The target is Migration and invasion enhancer 1 from mosquitoes (Culicidae), possibly a single domain of it: MENIVKNENINVTPQTRVEIEYCNICNSKPQCLELATIIRERIPDAEVVCRSGRRGSFEVQINDTLVHSKLSSLAFPDYEQVVENVRNAKEGRPVQTVAQQPITECVVQ

The starting binder is a nanobody (VHH) of 118 residues: EVQLVESGGGLVQPGGSLTLSCAASGFTSTINQMAWYRQAPGKKRELVAGVLYNGDAFYMDSVKGRFTISRDNAKNSVYLQMNSLRAEDTAVYYCAAEDRLRPYKGYWGQGTLVTVSS

Structure prediction before any mutation:
Amino acid sequence: MENIVKNENINVTPQTRVEIEYCNICNSKPQCLELATIIRERIPDAEVVCRSGRRGSFEVQINDTLVHSKLSSLAFPDYEQVVENVRNAKEGRPVQTVAQQPITECVVQ
Amino acid sequence: EVQLVESGGGLVQPGGSLTLSCAASGFTSTINQMAWYRQAPGKKRELVAGVLYNGDAFYMDSVKGRFTISRDNAKNSVYLQMNSLRAEDTAVYYCAAEDRLRPYKGYWGQGTLVTVSS
């Protein structure tokens, strides 16, 4: 009377896309590459893209949902929290969201 | 021990100017980004302006053209020149800094009150 039916063997897992915007002039590319490496190791079928963008940024999106914003918090994300959000997204569970900052078009004066 | 100490807040009339200053001490490595945030009564704290180590700056849209952020790396200090002040700029202004070696922890000052009123 064992039920050892495992659904993970027959399910098609949705492709999970992670996009990380980083500030190149801040030298944040190494942080993006480090986070990307950790995500790929823990969740090998996740697609992770590092993209240079706005000054002061380190913005993590999972399937177009913003889950971390350095522009909002002046902090890099907890990498384990990001991995957990990627896992939640892959498995169809909710991810934690963050509102966009209205300074996306900032100009040096 | 890390400290951020703001100064320069006060009461000013609409259209007036103020300069906020923040001195950072106790950091053992490079301070990457420094920034000013503000919190008005009953509102969430919001980024006002940030400045990178090389002096490049960015601003929230509502202060662009009126506020100028700058930093002095020799003194580990950041400044906010606020011109053409409006009543909606009334808030407690907080200095914040990013330690290169402790990037998961933002450091914050205790704040300085700016009141724009007739």

The site centers on the target's K70 to P77, where a helix ends and a loop begins, with the target's C26, R55, G56 and I103 also taking part. At the start, the binder's Q33 hydrogen-bonds to target K70, and its E98 forms a salt bridge with the same lysine. Both join the binder's Y37 around target L74. The binder's CDR2 loop covers target R55, while CDR3 meets target F76 and P77.

Numbering runs sequentially along each chain and follows no antibody scheme. All structures and binding effects here are computed predictions, and none has been measured in a laboratory. Each candidate makes one or more swaps in the binder and is compared with the baseline, the best design so far.

Problem 1. What does Y104N, in CDR3, do to binding?

Solution. It is predicted to strengthen binding and becomes the baseline. The tyrosine rests against target F76 and P77, whereas the smaller, polar asparagine only grazes the target from A75 to D78. Less contact does not by itself explain a gain, though a bulky ring here may hinder the way the rest of the loop settles.

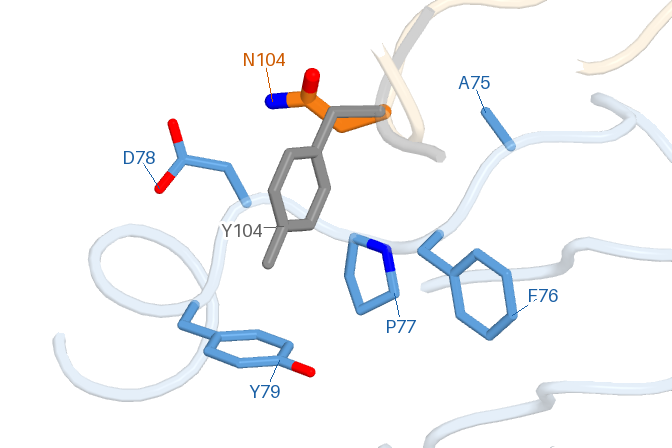
Y104N is shown with target A75, F76, P77, D78 and Y79, with the old side chain gray, the new one orange and target residues blue. The close-ups each come from a single predicted structure, whose polar contacts are dashed; the discussion ignores those that don't recur across predictions.

Problem 2. How does A96L, at the base of CDR3, fare?

Solution. Predicted affinity falls sharply, so A96 stays. The alanine lies just within reach of target L74, and the leucine candidate cannot be placed reliably on the target. There may be room for little more than a methyl group beside that target residue.

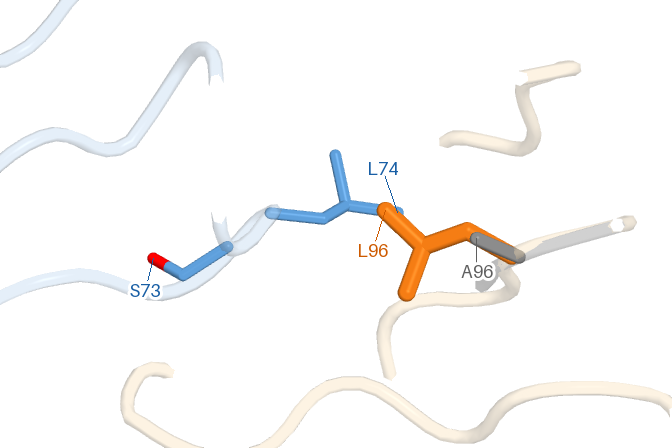
A96L is laid onto the baseline pose beside target S73 and L74.

Problem 3. What follows from A35S+A57I, in CDR1 and CDR2?

Solution. The pair is predicted to be highly damaging and is dropped. In the baseline, binder A35 brushes target L74 and binder A57 has no consistent partner. The candidate yields no trustworthy pose. A hydroxyl near the nonpolar leucine or added bulk in CDR2 could be responsible, and the two effects cannot be separated.

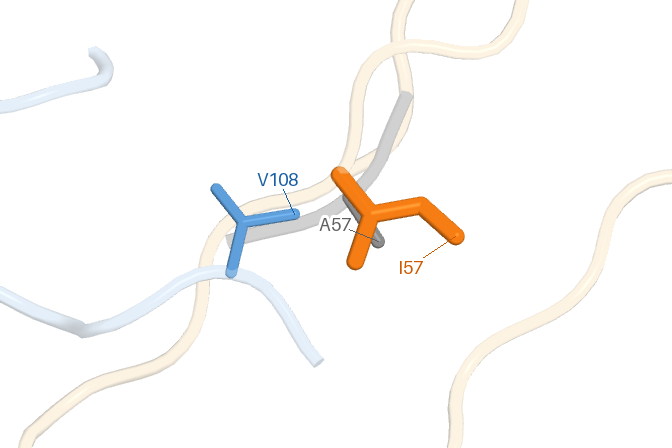
A57I is superimposed on the baseline pose near target V108.

Problem 4. What is the effect of Q33L in CDR1?

Solution. It is predicted to weaken binding, and the baseline stands. Leucine keeps the glutamine's contact with target L74 but cannot hydrogen-bond to target K70. Binder Y37 gains a hydrogen bond to that lysine's backbone, evidently without making up the difference. The cost could come from the missing amide or from leucine's particular shape.

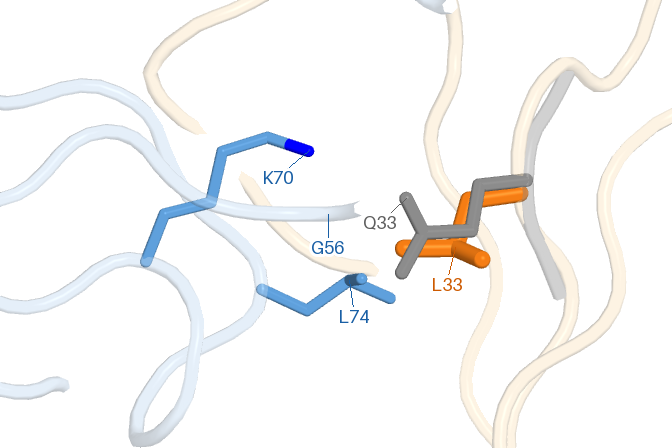
Q33L appears with target G56, K70 and L74, the old binder laid onto the new pose.

Problem 5. How does the complex respond to E98S in CDR3?

Solution. The swap is predicted to destabilize it severely, so E98 remains. The glutamate pairs with the positive charge of target K70 and lies against target L74. Serine is short and neutral, and with it no dependable binding mode emerges. The likely inference is that the salt bridge helps anchor the interface.

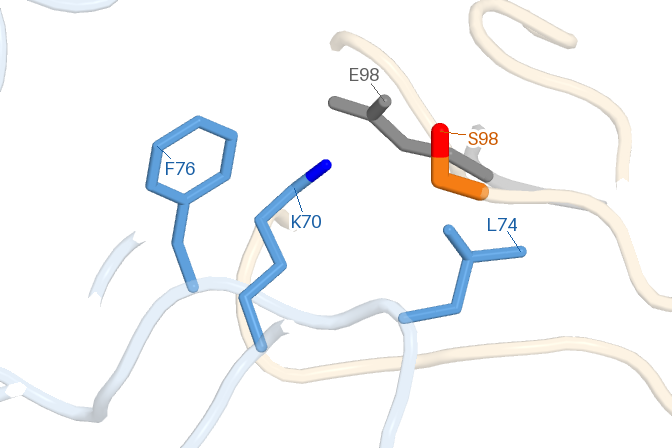
E98S is placed on the baseline pose with target K70, L74 and F76.

Problem 6. How does Y59I+K105R, in CDR2 and CDR3, compare with the baseline?

Solution. It underperforms in silico and is set aside. Neither tyrosine nor isoleucine at binder position 59 holds a steady contact, and arginine at 105 skims target A75 much as lysine does. The pose shifts, bringing binder A35 and A96 against target L74 and giving binder Y37 a hydrogen bond to the target's K70 backbone. These added contacts leave the decline unexplained.

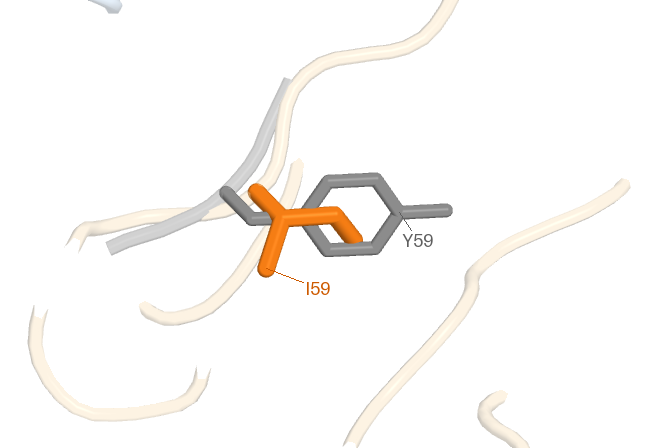
Y59I is shown with the old binder laid onto the new pose and no target residue near enough to draw.

Problem 7. What happens with Y59N+G106F, in the same two loops?

Solution. Predicted affinity drops steeply, and neither swap is kept. Binder Y59 has no stable partner, while binder G106 lightly meets target S73, L74 and A75. The candidate's placement is uncertain. A phenyl ring may be too large for the space beside the glycine, although the swap at 59 could contribute.

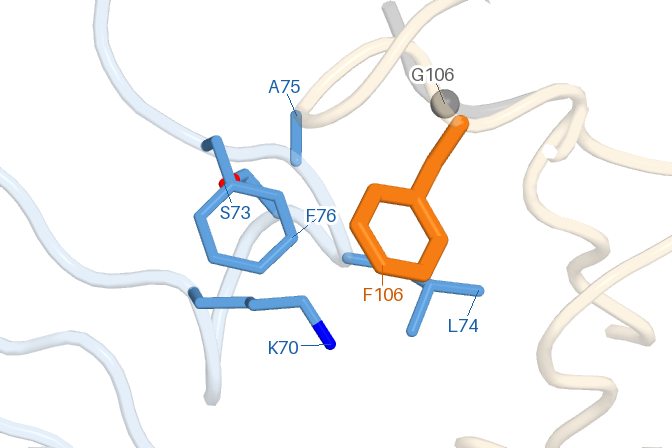
G106F is overlaid on the baseline pose with target K70, S73, L74, A75 and F76.

Problem 8. What comes of L52F+G106P, again in CDR2 and CDR3?

Solution. The pair is predicted to stabilize the complex and joins Y104N in the baseline. Binder L52 contacts target I25 and C26, and phenylalanine extends that reach to target R55 and G56. At binder position 106, proline turns glycine's glancing contact into packing against target L74 and A75, and its ring may also steady CDR3. Both swaps add contact, so this comparison cannot divide the credit.

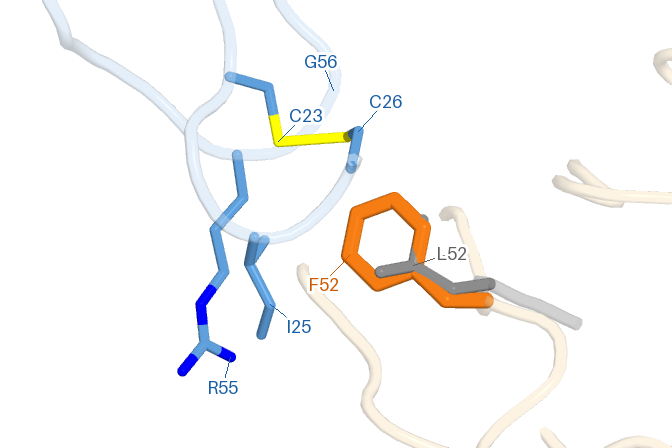
L52F is shown among target C23, I25, C26, R55 and G56.

Problem 9. What does D56V+F58R, within CDR2, do?

Solution. It is predicted to weaken binding greatly and is discarded. Binder D56 leans on target I25, but valine finds no lasting contact. Binder F58 covers target R55 and G56, whereas arginine, in a different pose, lies against target L71 and L74 and hydrogen-bonds to the L71 backbone. Removing a negative charge and adding a positive one near target R55 plausibly disfavors the original arrangement.

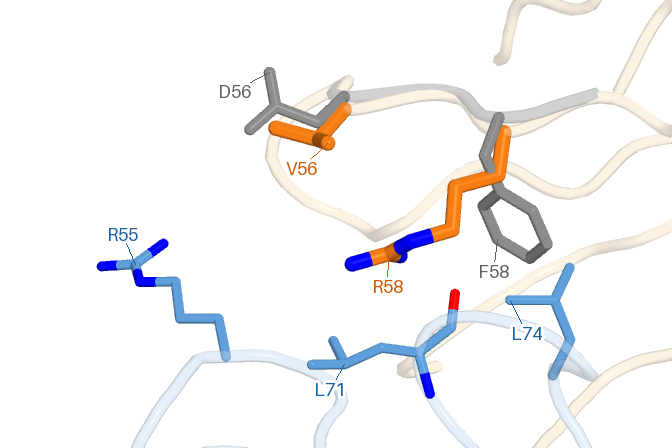
D56V+F58R appears with target R55, L71 and L74, the old binder superimposed on the new pose.

Problem 10. How does N104Y+P106G, which restores the starting CDR3, perform?

Solution. It underperforms by a wide margin in silico, so N104 and P106 stay. Tyrosine regains its contact with target F76 and P77, but glycine gives up proline's close fit to target L74 and A75. The pose shifts, and binder F52 loses target I25. Phenylalanine at 52 thus seems unable to sustain the gains without the altered CDR3.

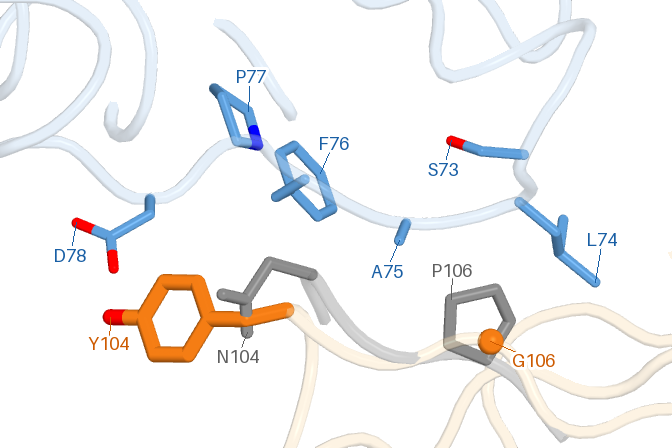
N104Y+P106G is drawn with target S73 through D78, the old binder laid onto the new pose.

Problem 11. What is the result of P103Y+P106W in CDR3?

Solution. The pair is predicted to destabilize the complex strongly and is not adopted. Binder P103 sits against target F76, and their backbones share a hydrogen bond, while binder P106 rests on target L74 and A75. The candidate has no reliable pose. Replacing both prolines with large aromatics may loosen the loop and crowd the interface at once.

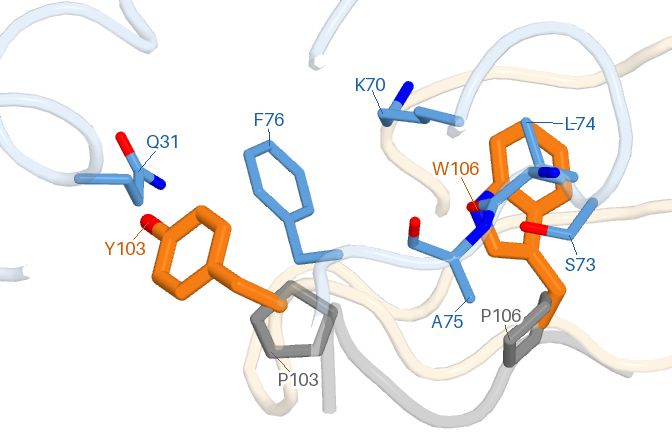
P103Y+P106W is set on the baseline pose with target Q31, K70, S73, L74, A75 and F76.

Problem 12. How does F58V+P106E, in CDR2 and CDR3, affect binding?

Solution. Predicted affinity falls a long way, leaving the baseline unchanged. The swaps remove the ring that covers target R55 and G56 and the proline that meets target L74 and A75, and no convincing complex results. Valine may be too short for the first patch, and glutamate too polar for the second, but neither is tested alone.

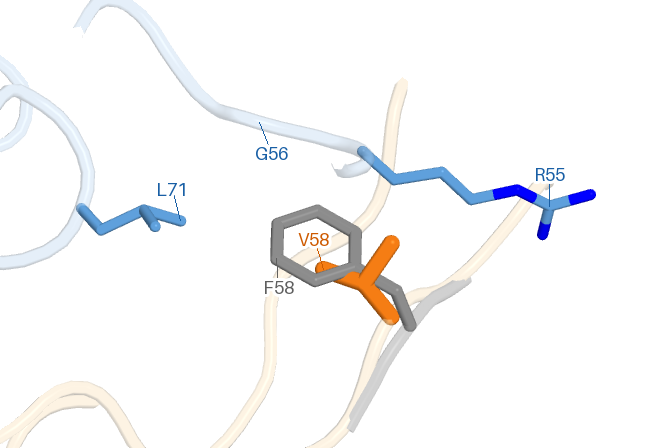
F58V is laid onto the baseline pose beside target R55, G56 and L71.

Problem 13. What does Q33D do in CDR1?

Solution. It is predicted to be very damaging, and Q33 is retained. Glutamine reaches target K70 and L74, while the aspartate candidate cannot be positioned with confidence. An acid near a lysine looks attractive, but binder E98 already pairs with that charge. A second, shorter carboxylate might repel E98 and sit poorly beside the target's leucine.

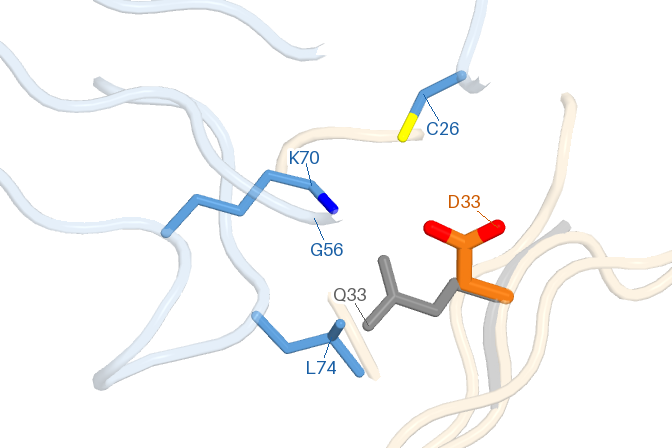
Q33D is overlaid on the baseline pose with target C26, G56, K70 and L74.

Problem 14. How does Q33I+N104Y, in CDR1 and CDR3, fare?

Solution. It is predicted to weaken binding markedly and is dropped. The pose shifts, and isoleucine, lacking glutamine's hydrogen bond, only brushes target C26, K70 and L74. Tyrosine presses on target F76, which asparagine merely grazes. Problem 1 favors asparagine over tyrosine in isolation, making N104Y a reasonable suspect, but the share due to Q33I is unknown.

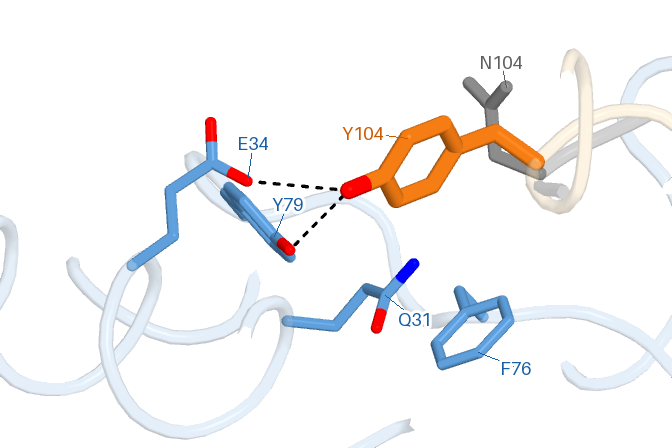
N104Y appears with target Q31, E34, F76 and Y79, the old binder placed on the new pose.

Problem 15. What follows from E98W+P106F in CDR3?

Solution. Predicted affinity plunges, and the baseline holds. Tryptophan cannot reproduce the salt bridge to target K70, and phenylalanine puts a much larger group where proline fits against target L74 and A75. No credible pose is found. The result agrees with E98S, though either swap could be costly.

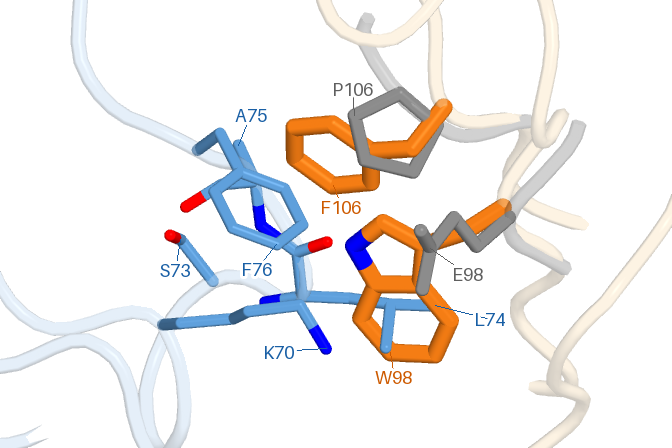
E98W+P106F is superimposed on the baseline pose with target K70, S73, L74, A75 and F76.

Problem 16. What is the effect of D56R+A96S, in CDR2 and CDR3?

Solution. The pair is predicted to be severely damaging and is left behind. Binder D56 contacts target I25 and binder A96 just reaches target L74, but the candidate's contacts cannot be assigned reliably. Arginine may be repelled by target R55, and serine brings a polar group toward a nonpolar side chain. Either could account for the loss.

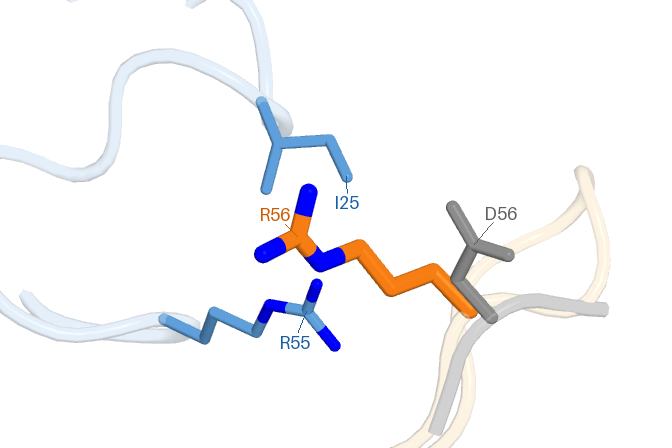
D56R is placed on the baseline pose near target I25 and R55.

Problem 17. How does P106V, in CDR3, compare with the baseline?

Solution. It underperforms heavily in silico, so proline stays. Valine touches the same target residues, L74 and A75, yet binder F52 in CDR2 loses target I25. Since the local contacts do not explain the fall, proline's value may lie in its constrained backbone, which could influence how the whole nanobody sits.

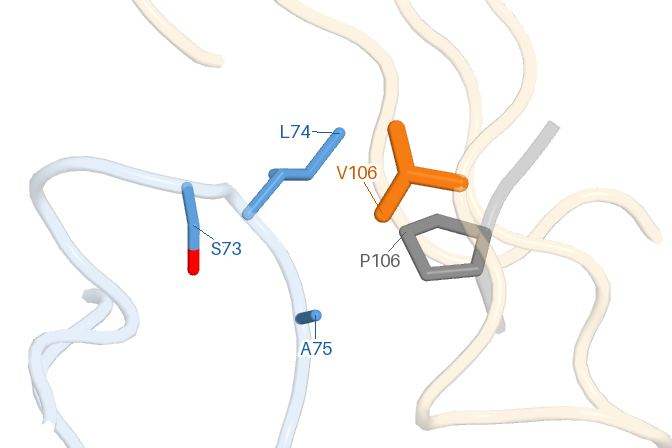
P106V is shown beside target S73, L74 and A75.

Problem 18. What happens with Q33I+F52L, in CDR1 and CDR2?

Solution. The pair is predicted to be advantageous and becomes the baseline. Isoleucine keeps the contact with target L74 but gives up the hydrogen bond to target K70. Leucine holds target I25 and C26 while releasing R55 and G56. These losses do not explain the gain, and neither swap can be credited alone. They do suggest that the hydrogen bond at 33 and the ring at 52 are dispensable in this combination.

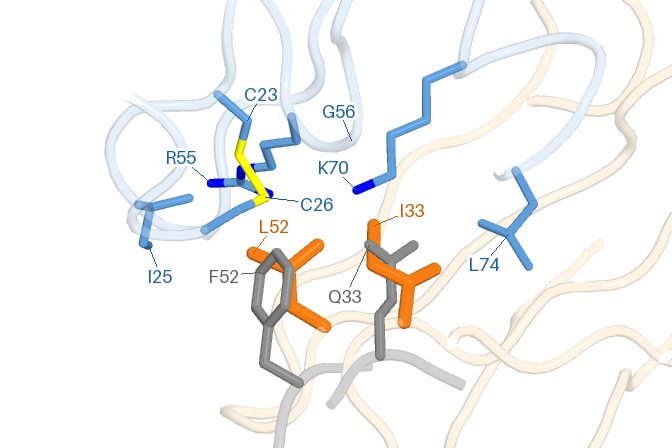
Q33I+F52L is drawn with target C23, I25, C26, R55, G56, K70 and L74.

The best design overall carries Q33I+Y104N+G106P and far outperforms the starting nanobody in silico: EVQLVESGGGLVQPGGSLTLSCAASGFTSTINIMAWYRQAPGKKRELVAGVLYNGDAFYMDSVKGRFTISRDNAKNSVYLQMNSLRAEDTAVYYCAAEDRLRPNKPYWGQGTLVTVSS

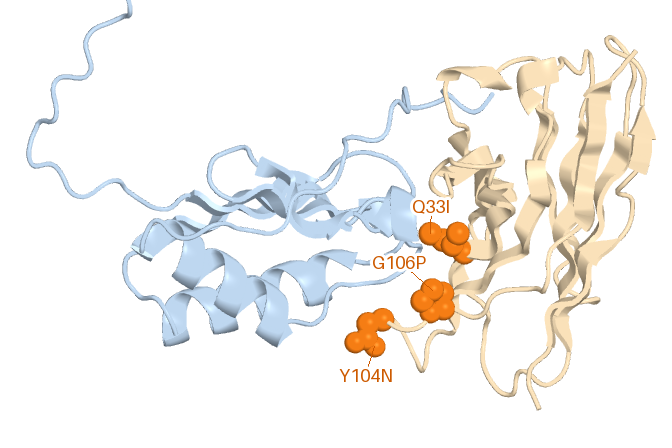
The whole final complex is shown with the target pale blue, the binder pale orange and the side chains that differ from the start as orange spheres.

This design's interface is modelled with confidence, and the predictions favor a binder that surrounds target L74 while pairing a charge with target K70. Binder E98 does both. Binder I33, Y37 and P106 complete the enclosure, with Y37 also hydrogen-bonding to the target backbone at L71 and L74. Position 33 depends on context: isoleucine does well alongside L52 and N104, whereas leucine and aspartate each fall short of glutamine.

In CDR3, the predictions favor proline at 103 against target F76, asparagine over tyrosine at 104, and proline at 106, where even valine is a poor substitute. In CDR2, they favor a hydrophobic residue at 52 against target I25 and C26, with D56 and the aromatic F58 beside target R55. The binder's framework adds L47 against target I103 and D61 hydrogen-bonded to target P102 and T104, though these two positions, like Y37, are untested.

The predictions argue against removing the binder's E98 or enlarging A96 to leucine. On the weaker evidence of paired swaps, they also disfavor positive charge near target R55, serine at binder 35 or 96, and aromatic or acidic residues at binder 106. Extra contact alone is a poor guide at this site, where compact side chains and a suitable loop shape appear to matter more.